The target was a DUF1573 domain-containing protein from Bacteroidota.

Target sequence: MKKHLYSLMILSLMTLGLNAQDNSKKAPAANPNAPEISFESEMHDYGTIPYGGNGTYEFKFTNTGKEPLVISNARGSCGCTVPSWPKEPILKGHTGVINVHYDTKRPGPFTKTVTVSSNGTTAEKVLTIKGVVESKEQTESGTPVKKDNSMAPKETSTPFAN

Starting nanobody, numbered sequentially rather than by an antibody scheme: QVQLQESGGGLVQPGGSLRLSCAASGFTFRSLVNYWVRQAPEKGLEWVSTIEPKGGSTYYKDSVKGRFTVSRDNAKNTLYLQMNSLKPEDAAQYYCATIILRKGGREYRGQGTQVTVSS

The two are predicted to dock like this:
């Protein structure tokens, strides 16, 4: 009696426990060899650029994983920010670039992003560009000496100045 | 098991045409990106063409643009490469490859099919 009770209890527990554990432990497959997109820098600051100046920049990356890296998309946060990317697979240890073109006929400060999608360990990488585009007048005018200087009222060096 | 099998290679004269097929076997043809690569003895592995699964956007190496057309038939789980105006420099072993996200973004590549271009 004792012997049969223990046998049934052990078999029942093991069967139920295994089935429940198997169902609750289903997890996504991991790929320890997955490609990895590794950028030298994820941000670029153009500083101050003249109106119509050079708005291009290359974000260099390396595939630091073991399998081929394929970029499926790169998209700017606005139509003013146009990325391009390599369409070929990037092999282990090889490099590529994300080219970005910013429309510098848009005066003022800017902060824009490019989202890069791939089969890498980080499926979406966000790159940032920023800077300040001079107004067209600032770029074309070296020294706008009109009447905005405050030298006239306070510190007249010559009373005879006219 | 996910398997890719290329076919349709052969001997053709310069200016001729071939259509390569890549049959996927395994239960569902769910790929992120599909592409063709080729290998000649002197060049190593060279990218030829990419096709995206959604809108069907296609991309080509400059030297084959206008002569090669990549396409896919999802109902048949098959990728195609139509090769027209073949040149001696196109002679190579051609491989299809796919990236499957649910398999950890792994690349799967076939055994290849030989394309020979000679007079």
């Amino acid at each position: 009696m004792k012997k049969h009770l223990y046998s049934l209890m052990i078999l029942s527990l093991m069967t139920l426990g295994l089935n429940a554990q198997d169902n609750s432990k289903k997890a996504p497959a991991a790929n320890p060899n997955a490609p990895e997109i590794s950028f030298e820098s994820e941000m670029h600051d153009y500083g101050t650029i003249p109106y119509g100046g050079n708005g291009t920049y290359e974000f260099k990356f390396t595939n630091t994983g073991k399998e081929p890296l394929v970029i499926s998309n790169a998209r700017g946060s606005c139509g003013c920010t146009v990325p391009s990317w390599p369409k070929e697979p990037i092999l282990k240890g090889h490099t590529g670039v994300i080219n970005v073109h910013y429309d510098t006929k848009r005066p003022g400060p800017f902060t824009k992003t490019v989202t890069v999608s791939s089969n890498g360990t980080t499926a979406e990488k966000v790159l940032t560009i920023k800077g300040v585009v001079e107004s067209k007048e600032q770029t074309e005018s070296g020294t706008p000496v009109k009447k905005d200087n405050s030298m006239a009222p306070k510190e007249t060096s010559t009373p005879f100045a006219n | 098991q996910v398997q890719l099998q290329e076919s349709g290679g052969g001997l053709v004269q310069p200016g001729g045409s071939l259509r390569l097929s890549c049959a996927a076997s395994g239960f569902t043809f769910r790929s992120l990106v599909n592409y063709w690569v080729r290998q000649a003895p002197e060049k190593g592995l060279e990218w030829v063409s990419t096709i995206e699964p959604k809108g069907g956007s296609t991309y080509y190496k400059d030297s084959v643009k206008g002569r090669f057309t990549v396409s896919r038939d999802n109902a048949k789980n098959t990728l195609y490469l139509q090769m027209n105006s073949l040149k001696p420099e196109d002679a190579a072993q051609y491989y299809c490859a796919t990236i499957i996200l649910r398999k950890g973004g792994r690349e799967y590549r076939g055994q290849g099919t030989q394309v020979t271009v000679s007079s």

All structures and binding outcomes here were predicted by computation, and none was measured.

The first variant changed the binder's lysine 54 to glycine and lysine 103 to proline, and the modelled interface improved. In CDR3, Lys103 had lacked a stable partner, whereas Pro103 rested against target Ala123. The binder shifted, its Leu101 reaching target Ser72 and its Gly104 forming backbone hydrogen bonds with target Asn119 and Gly120. A compact residue may have let the two loops draw together, though the CDR2 mutation at 54, which had no consistent contact, was not tested separately. This became the current lead.

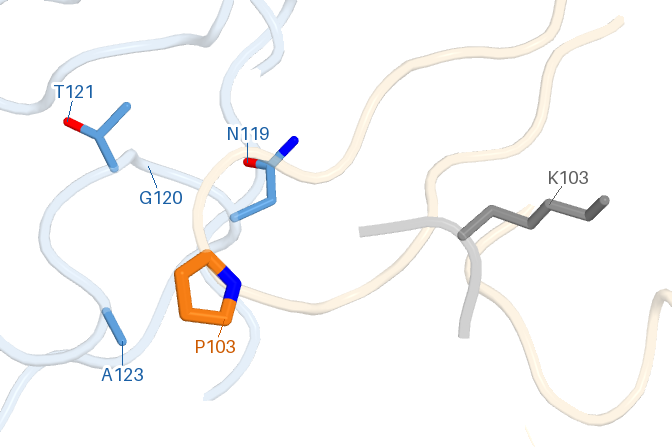
Lysine 103 to proline near target Asn119 to Ala123, with the old binder overlaid on the new pose, the old side chain gray, the new orange and target residues blue. The close-ups each come from a single predicted structure, whose polar contacts are dashed; the discussion ignores those that don't recur across predictions.

Mutating glutamate 52 to aspartate and proline 103 to alanine left the modelled interface essentially unchanged. The shorter acid in CDR2 gave up only a marginal contact with target Lys87, and Ala103 sat against target Ala123 as proline had. The proline ring therefore seemed dispensable for that contact. The current lead was kept.

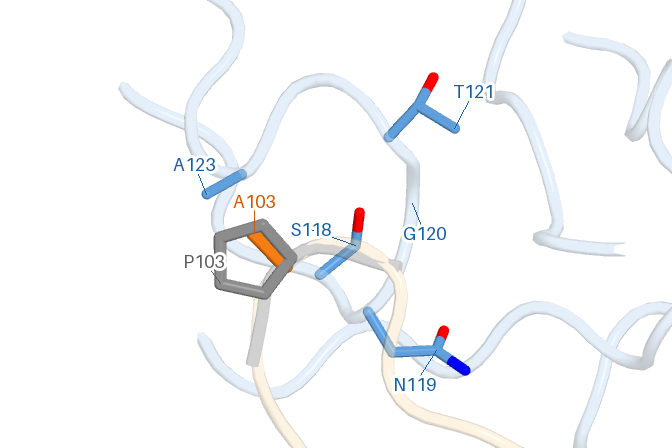
Proline 103 to alanine, beside target Ser118 to Thr121 and Ala123.

With phenylalanine 29 to leucine and isoleucine 100 to proline, the modelled interface improved. Local contacts did not explain why: CDR1 position 29 had no lasting partner, and position 100 only grazed target Asn119 before and after. The binder moved, bringing its Glu107 against target Glu67, while its Ile99 left target Val70 and Asn119 and its Gly105 lost a hydrogen bond. Proline may have reshaped CDR3 by restricting its backbone. Both mutations were carried forward.

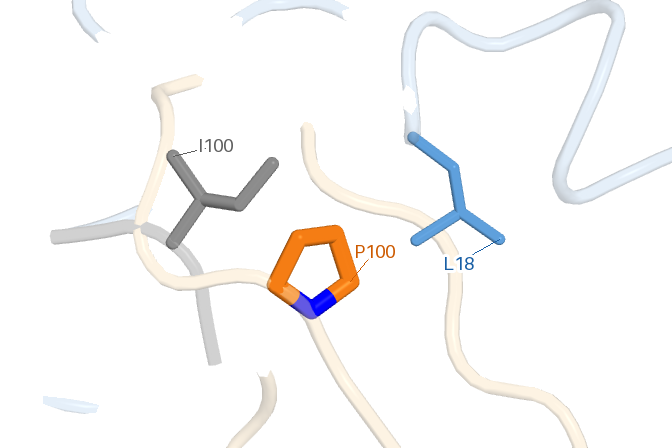
Isoleucine 100 to proline, shown with target Leu18.

Arginine 106 to leucine and glutamate 107 to proline came next, and the modelled interface deteriorated. Arg106 had lain against target Asn31 and hydrogen-bonded to it, but the nonpolar leucine hardly reached it. Pro107 still touched target Glu67, yet lost the backbone hydrogen bond to it and the contact with target Pro68. Since proline has no amide hydrogen to donate, both mutations plausibly removed polar anchors from CDR3. Neither was kept.

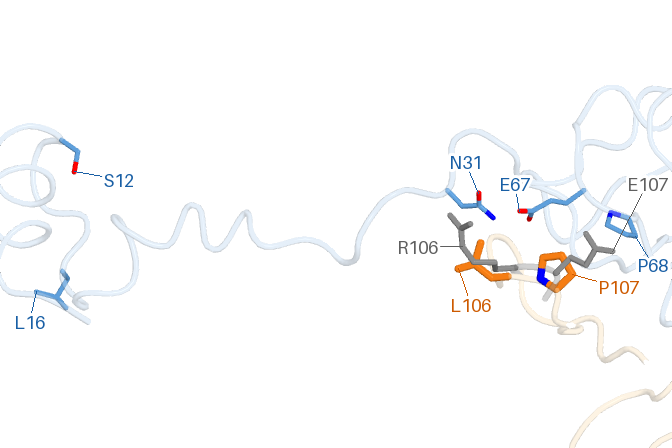
Arginine 106 to leucine and glutamate 107 to proline, with target Asn31, Glu67 and Pro68.

Pairing tyrosine 35 to methionine with leucine 101 to phenylalanine made no clear difference to the modelled interface. Met35 in CDR1 covered target Pro68 and Pro89 as tyrosine had, and Phe101 retained leucine's contacts with target Val70 and Ser72. Both sites appeared to accept another sizeable hydrophobic group. Elsewhere, new contacts from binder Ile99 and Pro100 may have offset lost hydrogen bonds to target Asn31. The current lead stood.

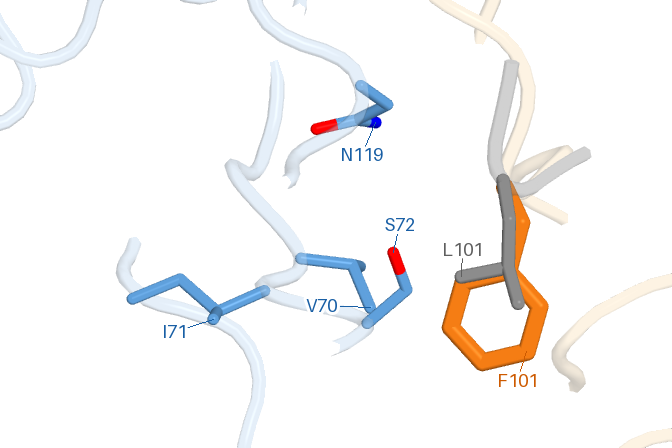
Leucine 101 to phenylalanine, near target Val70, Ile71, Ser72 and Asn119.

After arginine 102 to glycine and proline 103 to glycine, the modelled interface deteriorated sharply. Arg102 had only brushed target Asn119, but Pro103 had been seated on target Ala123, and the glycines merely skimmed that loop. In the altered pose, binder Ile99 left target Pro68 and binder Leu101 left target Val70 and Ser72, despite new contacts with Asn119 elsewhere. Four consecutive glycines probably made CDR3 too flexible, and the variant was dropped.

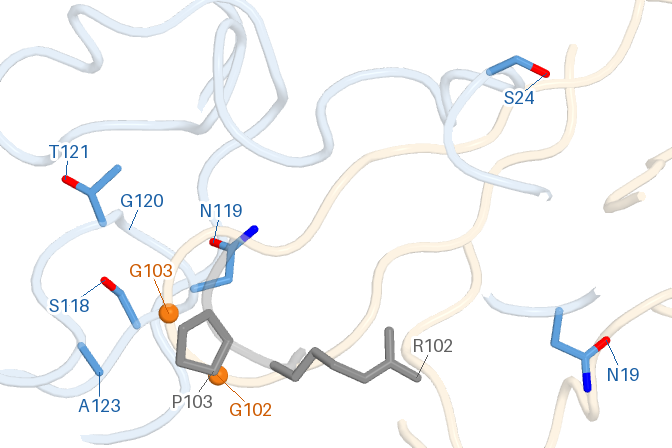
Arginine 102 to glycine and proline 103 to glycine, with target Ser118 to Thr121 and Ala123.

The next variant carried leucine 32 to tyrosine and leucine 101 to valine, and its modelled interface deteriorated. CDR1 position 32 made no consistent contact in either form. Val101 still met target Ser72 but no longer Val70, suggesting that the shorter, branched side chain fell short of a useful hydrophobic partner. The current lead remained.

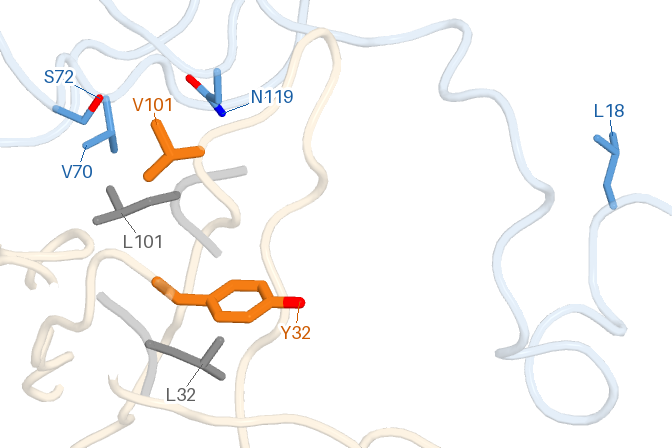
Leucine 32 to tyrosine and leucine 101 to valine, with target Leu18, Val70, Ser72 and Asn119.

Arginine 102 to glutamate with glutamate 107 to glutamine caused the modelled interface to deteriorate. Position 102 stayed at the fringe of target Asn119, while Gln107 hydrogen-bonded to the backbone of target Pro68 in place of the earlier bond to Glu67. The binder shifted, pulling its Leu101 off target Val70 and Ser72 and breaking the bond from its Arg106 to target Asn31. Those indirect losses may have been the cost, and neither mutation was retained.

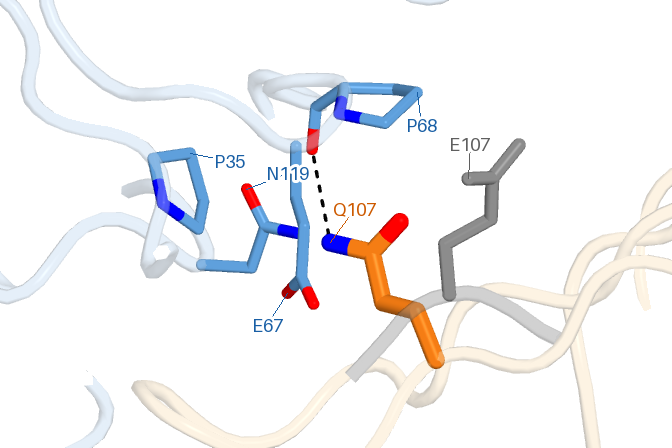
Glutamate 107 to glutamine, among target Pro35, Glu67, Pro68 and Asn119.

When arginine 102 to glycine was combined with proline 103 to arginine, the modelled interface deteriorated. The long Arg103 lay against target Thr121 instead of Ala123. Binder Leu101 again lost its partners, although binder Val33 and Ile99 picked up target Val70. The setback was smaller than with glycine at both positions, which suggested that a side chain at 103 helped support the loop. The current lead was unchanged.

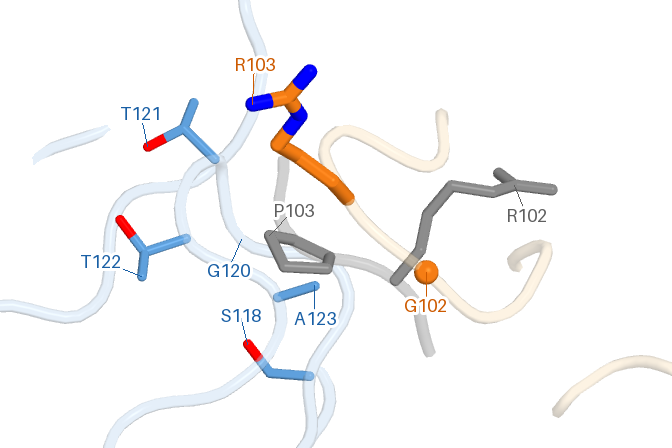
Arginine 102 to glycine and proline 103 to arginine near target Thr121 and Ala123, with the old binder overlaid on the new pose.

Proline 100 to serine and arginine 106 to tyrosine together improved the modelled interface. Ser100 made a backbone hydrogen bond to target Asn119, which proline had only grazed. Tyr106 stayed against target Asn31 and traded arginine's hydrogen bond there for one to the backbone of target Ala29, while its own backbone bonded to target Glu67. This wider polar network apparently outweighed binder Leu101 slipping off target Ser72, though neither mutation could be credited alone. The variant became the current lead.

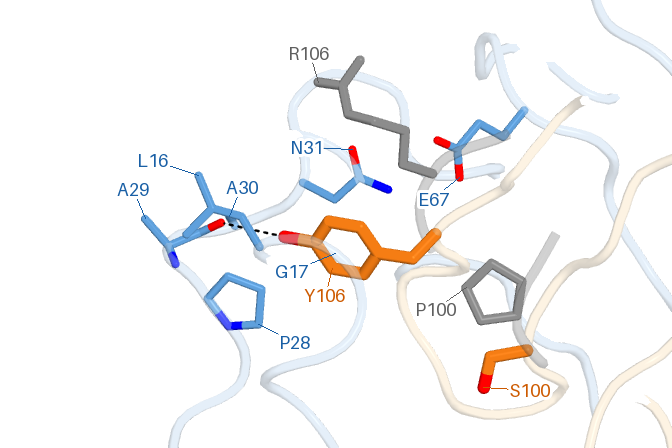
Proline 100 to serine and arginine 106 to tyrosine, with target Pro28 to Asn31 and Glu67.

With tyrosine 59 to serine and glycine 105 to alanine, the modelled interface deteriorated. In CDR2, Tyr59 had leaned on target Lys87, a contact the small serine did not hold. Ala105 engaged target Asn31 and Asn119, but its neighbours Gly104 and Tyr106 lost backbone bonds to target Asn31 and Glu67 respectively, and binder Glu107 sat near the like charge of Glu67. Even a methyl group may have crowded this turn. The variant was set aside.

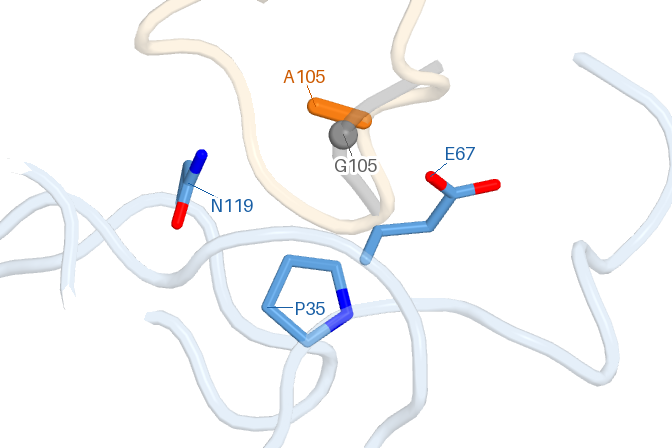
Glycine 105 to alanine, near target Pro35, Glu67 and Asn119.

Changing tyrosine 35 to proline and leucine 101 to alanine made the modelled interface deteriorate severely. Pro35 held target Pro89 but not Pro68, Ala101 fell short of target Val70, and binder Tyr106 lost its bond to target Glu67. Binder Ile99 gained contact with Val70 and Pro89, evidently without making up for the missing hydrophobic bulk. Proline may also have distorted the binder's strand at 35. Both mutations were discarded.

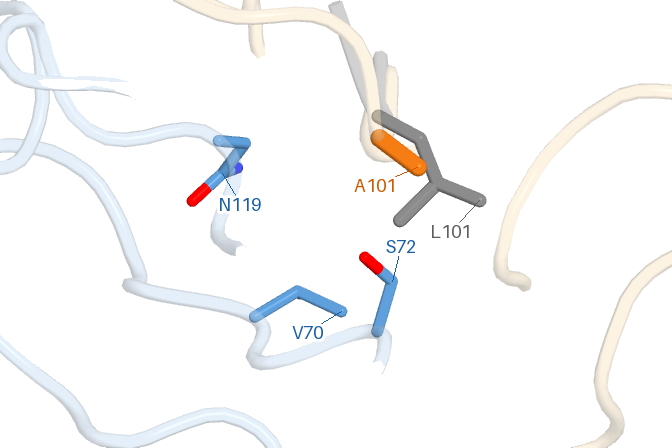
Leucine 101 to alanine, with target Val70, Ser72 and Asn119.

Following proline 103 to serine and tyrosine 106 to arginine, the modelled interface held steady. Ser103 kept the contact with target Ala123 and added hydrogen bonds to the backbone of target Gly120 and Thr121, with no net benefit, perhaps because such bonds only replace ones to water. Arg106 reproduced tyrosine's interactions with target Ala29, Asn31 and Glu67, so these did not appear to need an aromatic ring. The current lead stayed in place.

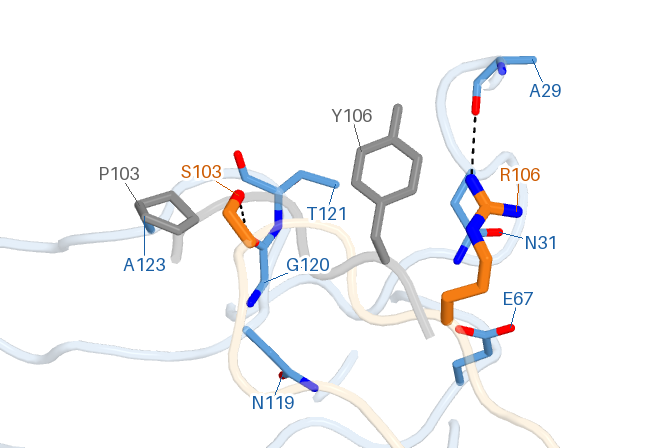
Proline 103 to serine and tyrosine 106 to arginine, with target Ala29, Asn31, Glu67, Gly120, Thr121 and Ala123.

Serine 100 to asparagine and glycine 104 to asparagine produced a large deterioration in the modelled interface. Position 100 kept its backbone bond to target Asn119. Asn104 gained contacts with target Ala34 and Gly120, while the bond to target Asn31 passed to binder Gly105. Target Glu67 lost its bond from binder Tyr106 and lay near the negative charge of binder Glu107. The added side chain at 104 seemed the likelier cause, and the variant was not kept.

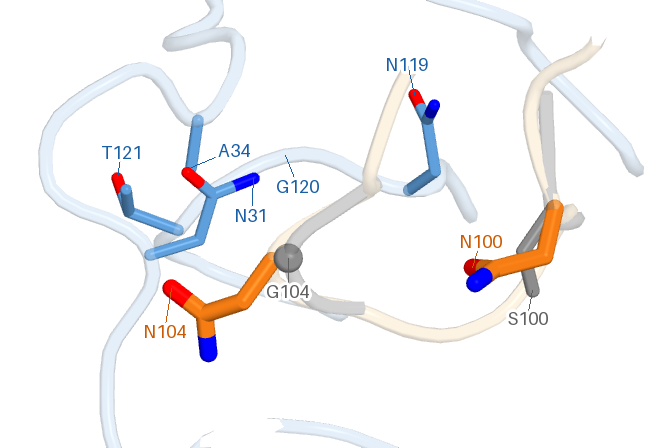
Serine 100 to asparagine and glycine 104 to asparagine, with target Asn31, Ala34, Asn119 and Gly120.

In the variant with isoleucine 99 to tryptophan and glycine 105 to valine, the modelled interface deteriorated greatly. No reliable binding arrangement was predicted, so the new contacts could not be read. In the current lead, which was retained, Ile99 rested on target Pro68 and Gly105 lay just within reach of target Asn31, Pro35, Glu67 and Asn119. Either site may have lacked room for the extra bulk.

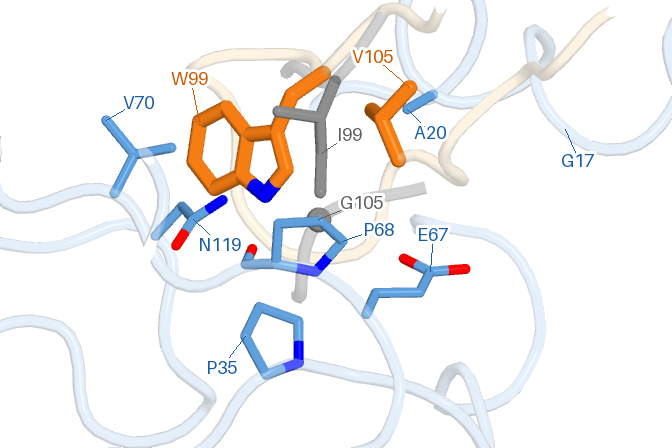
Isoleucine 99 to tryptophan and glycine 105 to valine, overlaid on the current lead's pose near target Pro35, Glu67, Pro68, Val70 and Asn119.

Tyrosine 59 to glutamate was paired with glycine 105 to serine, and the modelled interface deteriorated. Glu59 kept the contact with target Lys87, whose charge should suit it. Ser105 took over the backbone bond to target Asn31 from binder Gly104, and binder Tyr106 and Glu107 lost contacts with target Glu67, just as with Ala105. The repeated pattern implicated a side chain at 105, and neither mutation was adopted.

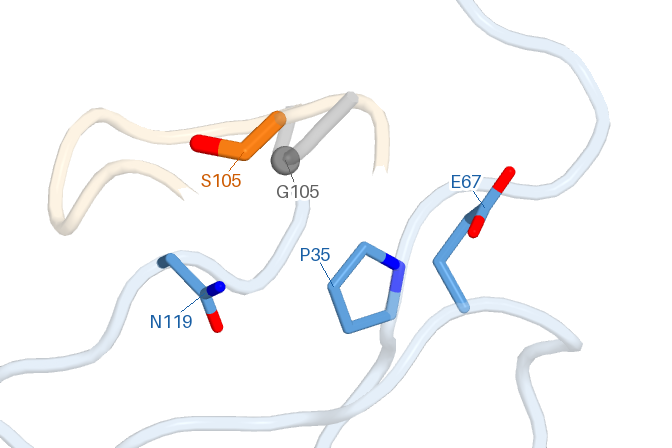
Glycine 105 to serine, beside target Pro35, Glu67 and Asn119.

The best design overall came from the tenth variant, and its confidently modelled interface was greatly improved over the start. It carried phenylalanine 29 to leucine, lysine 54 to glycine, isoleucine 100 to serine, lysine 103 to proline and arginine 106 to tyrosine.

Best design: QVQLQESGGGLVQPGGSLRLSCAASGFTLRSLVNYWVRQAPEKGLEWVSTIEPGGGSTYYKDSVKGRFTVSRDNAKNTLYLQMNSLKPEDAAQYYCATISLRPGGYEYRGQGTQVTVSS

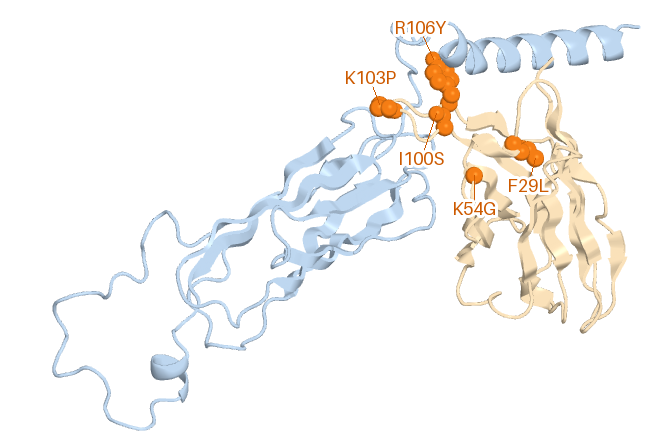
The whole complex, with the target pale blue, the binder pale orange and side chains that differ from the start as orange spheres.

The predictions favored a binder whose CDR3 hydrogen-bonded to the target's loops largely through its backbone: Ser100 and Gly104 to target Asn119, Gly104 to target Asn31, and Tyr106 and Glu107 to target Glu67. Around that network they preferred a large hydrophobic residue at 101 for target Val70, a compact proline, alanine or serine at 103 for target Ala123, and a long hydrogen-bond donor such as tyrosine or arginine at 106 for target Ala29 and Asn31.

A second, mostly nonpolar surface placed binder Ile99 and Tyr35 on target Pro68, with methionine tolerated at 35. Binder Tyr35, Val37, Leu45, Trp47, Thr50 and Tyr59 together covered target Lys87, Glu88, Pro89 and Leu91, although positions 37, 45, 47 and 50 were never varied.

With the caveat that mutations always came in pairs, the predictions disfavored side chains at binder positions 104 and 105, small residues at 101, proline at 35, tryptophan at 99, and the replacements tried for Arg102 and Glu107.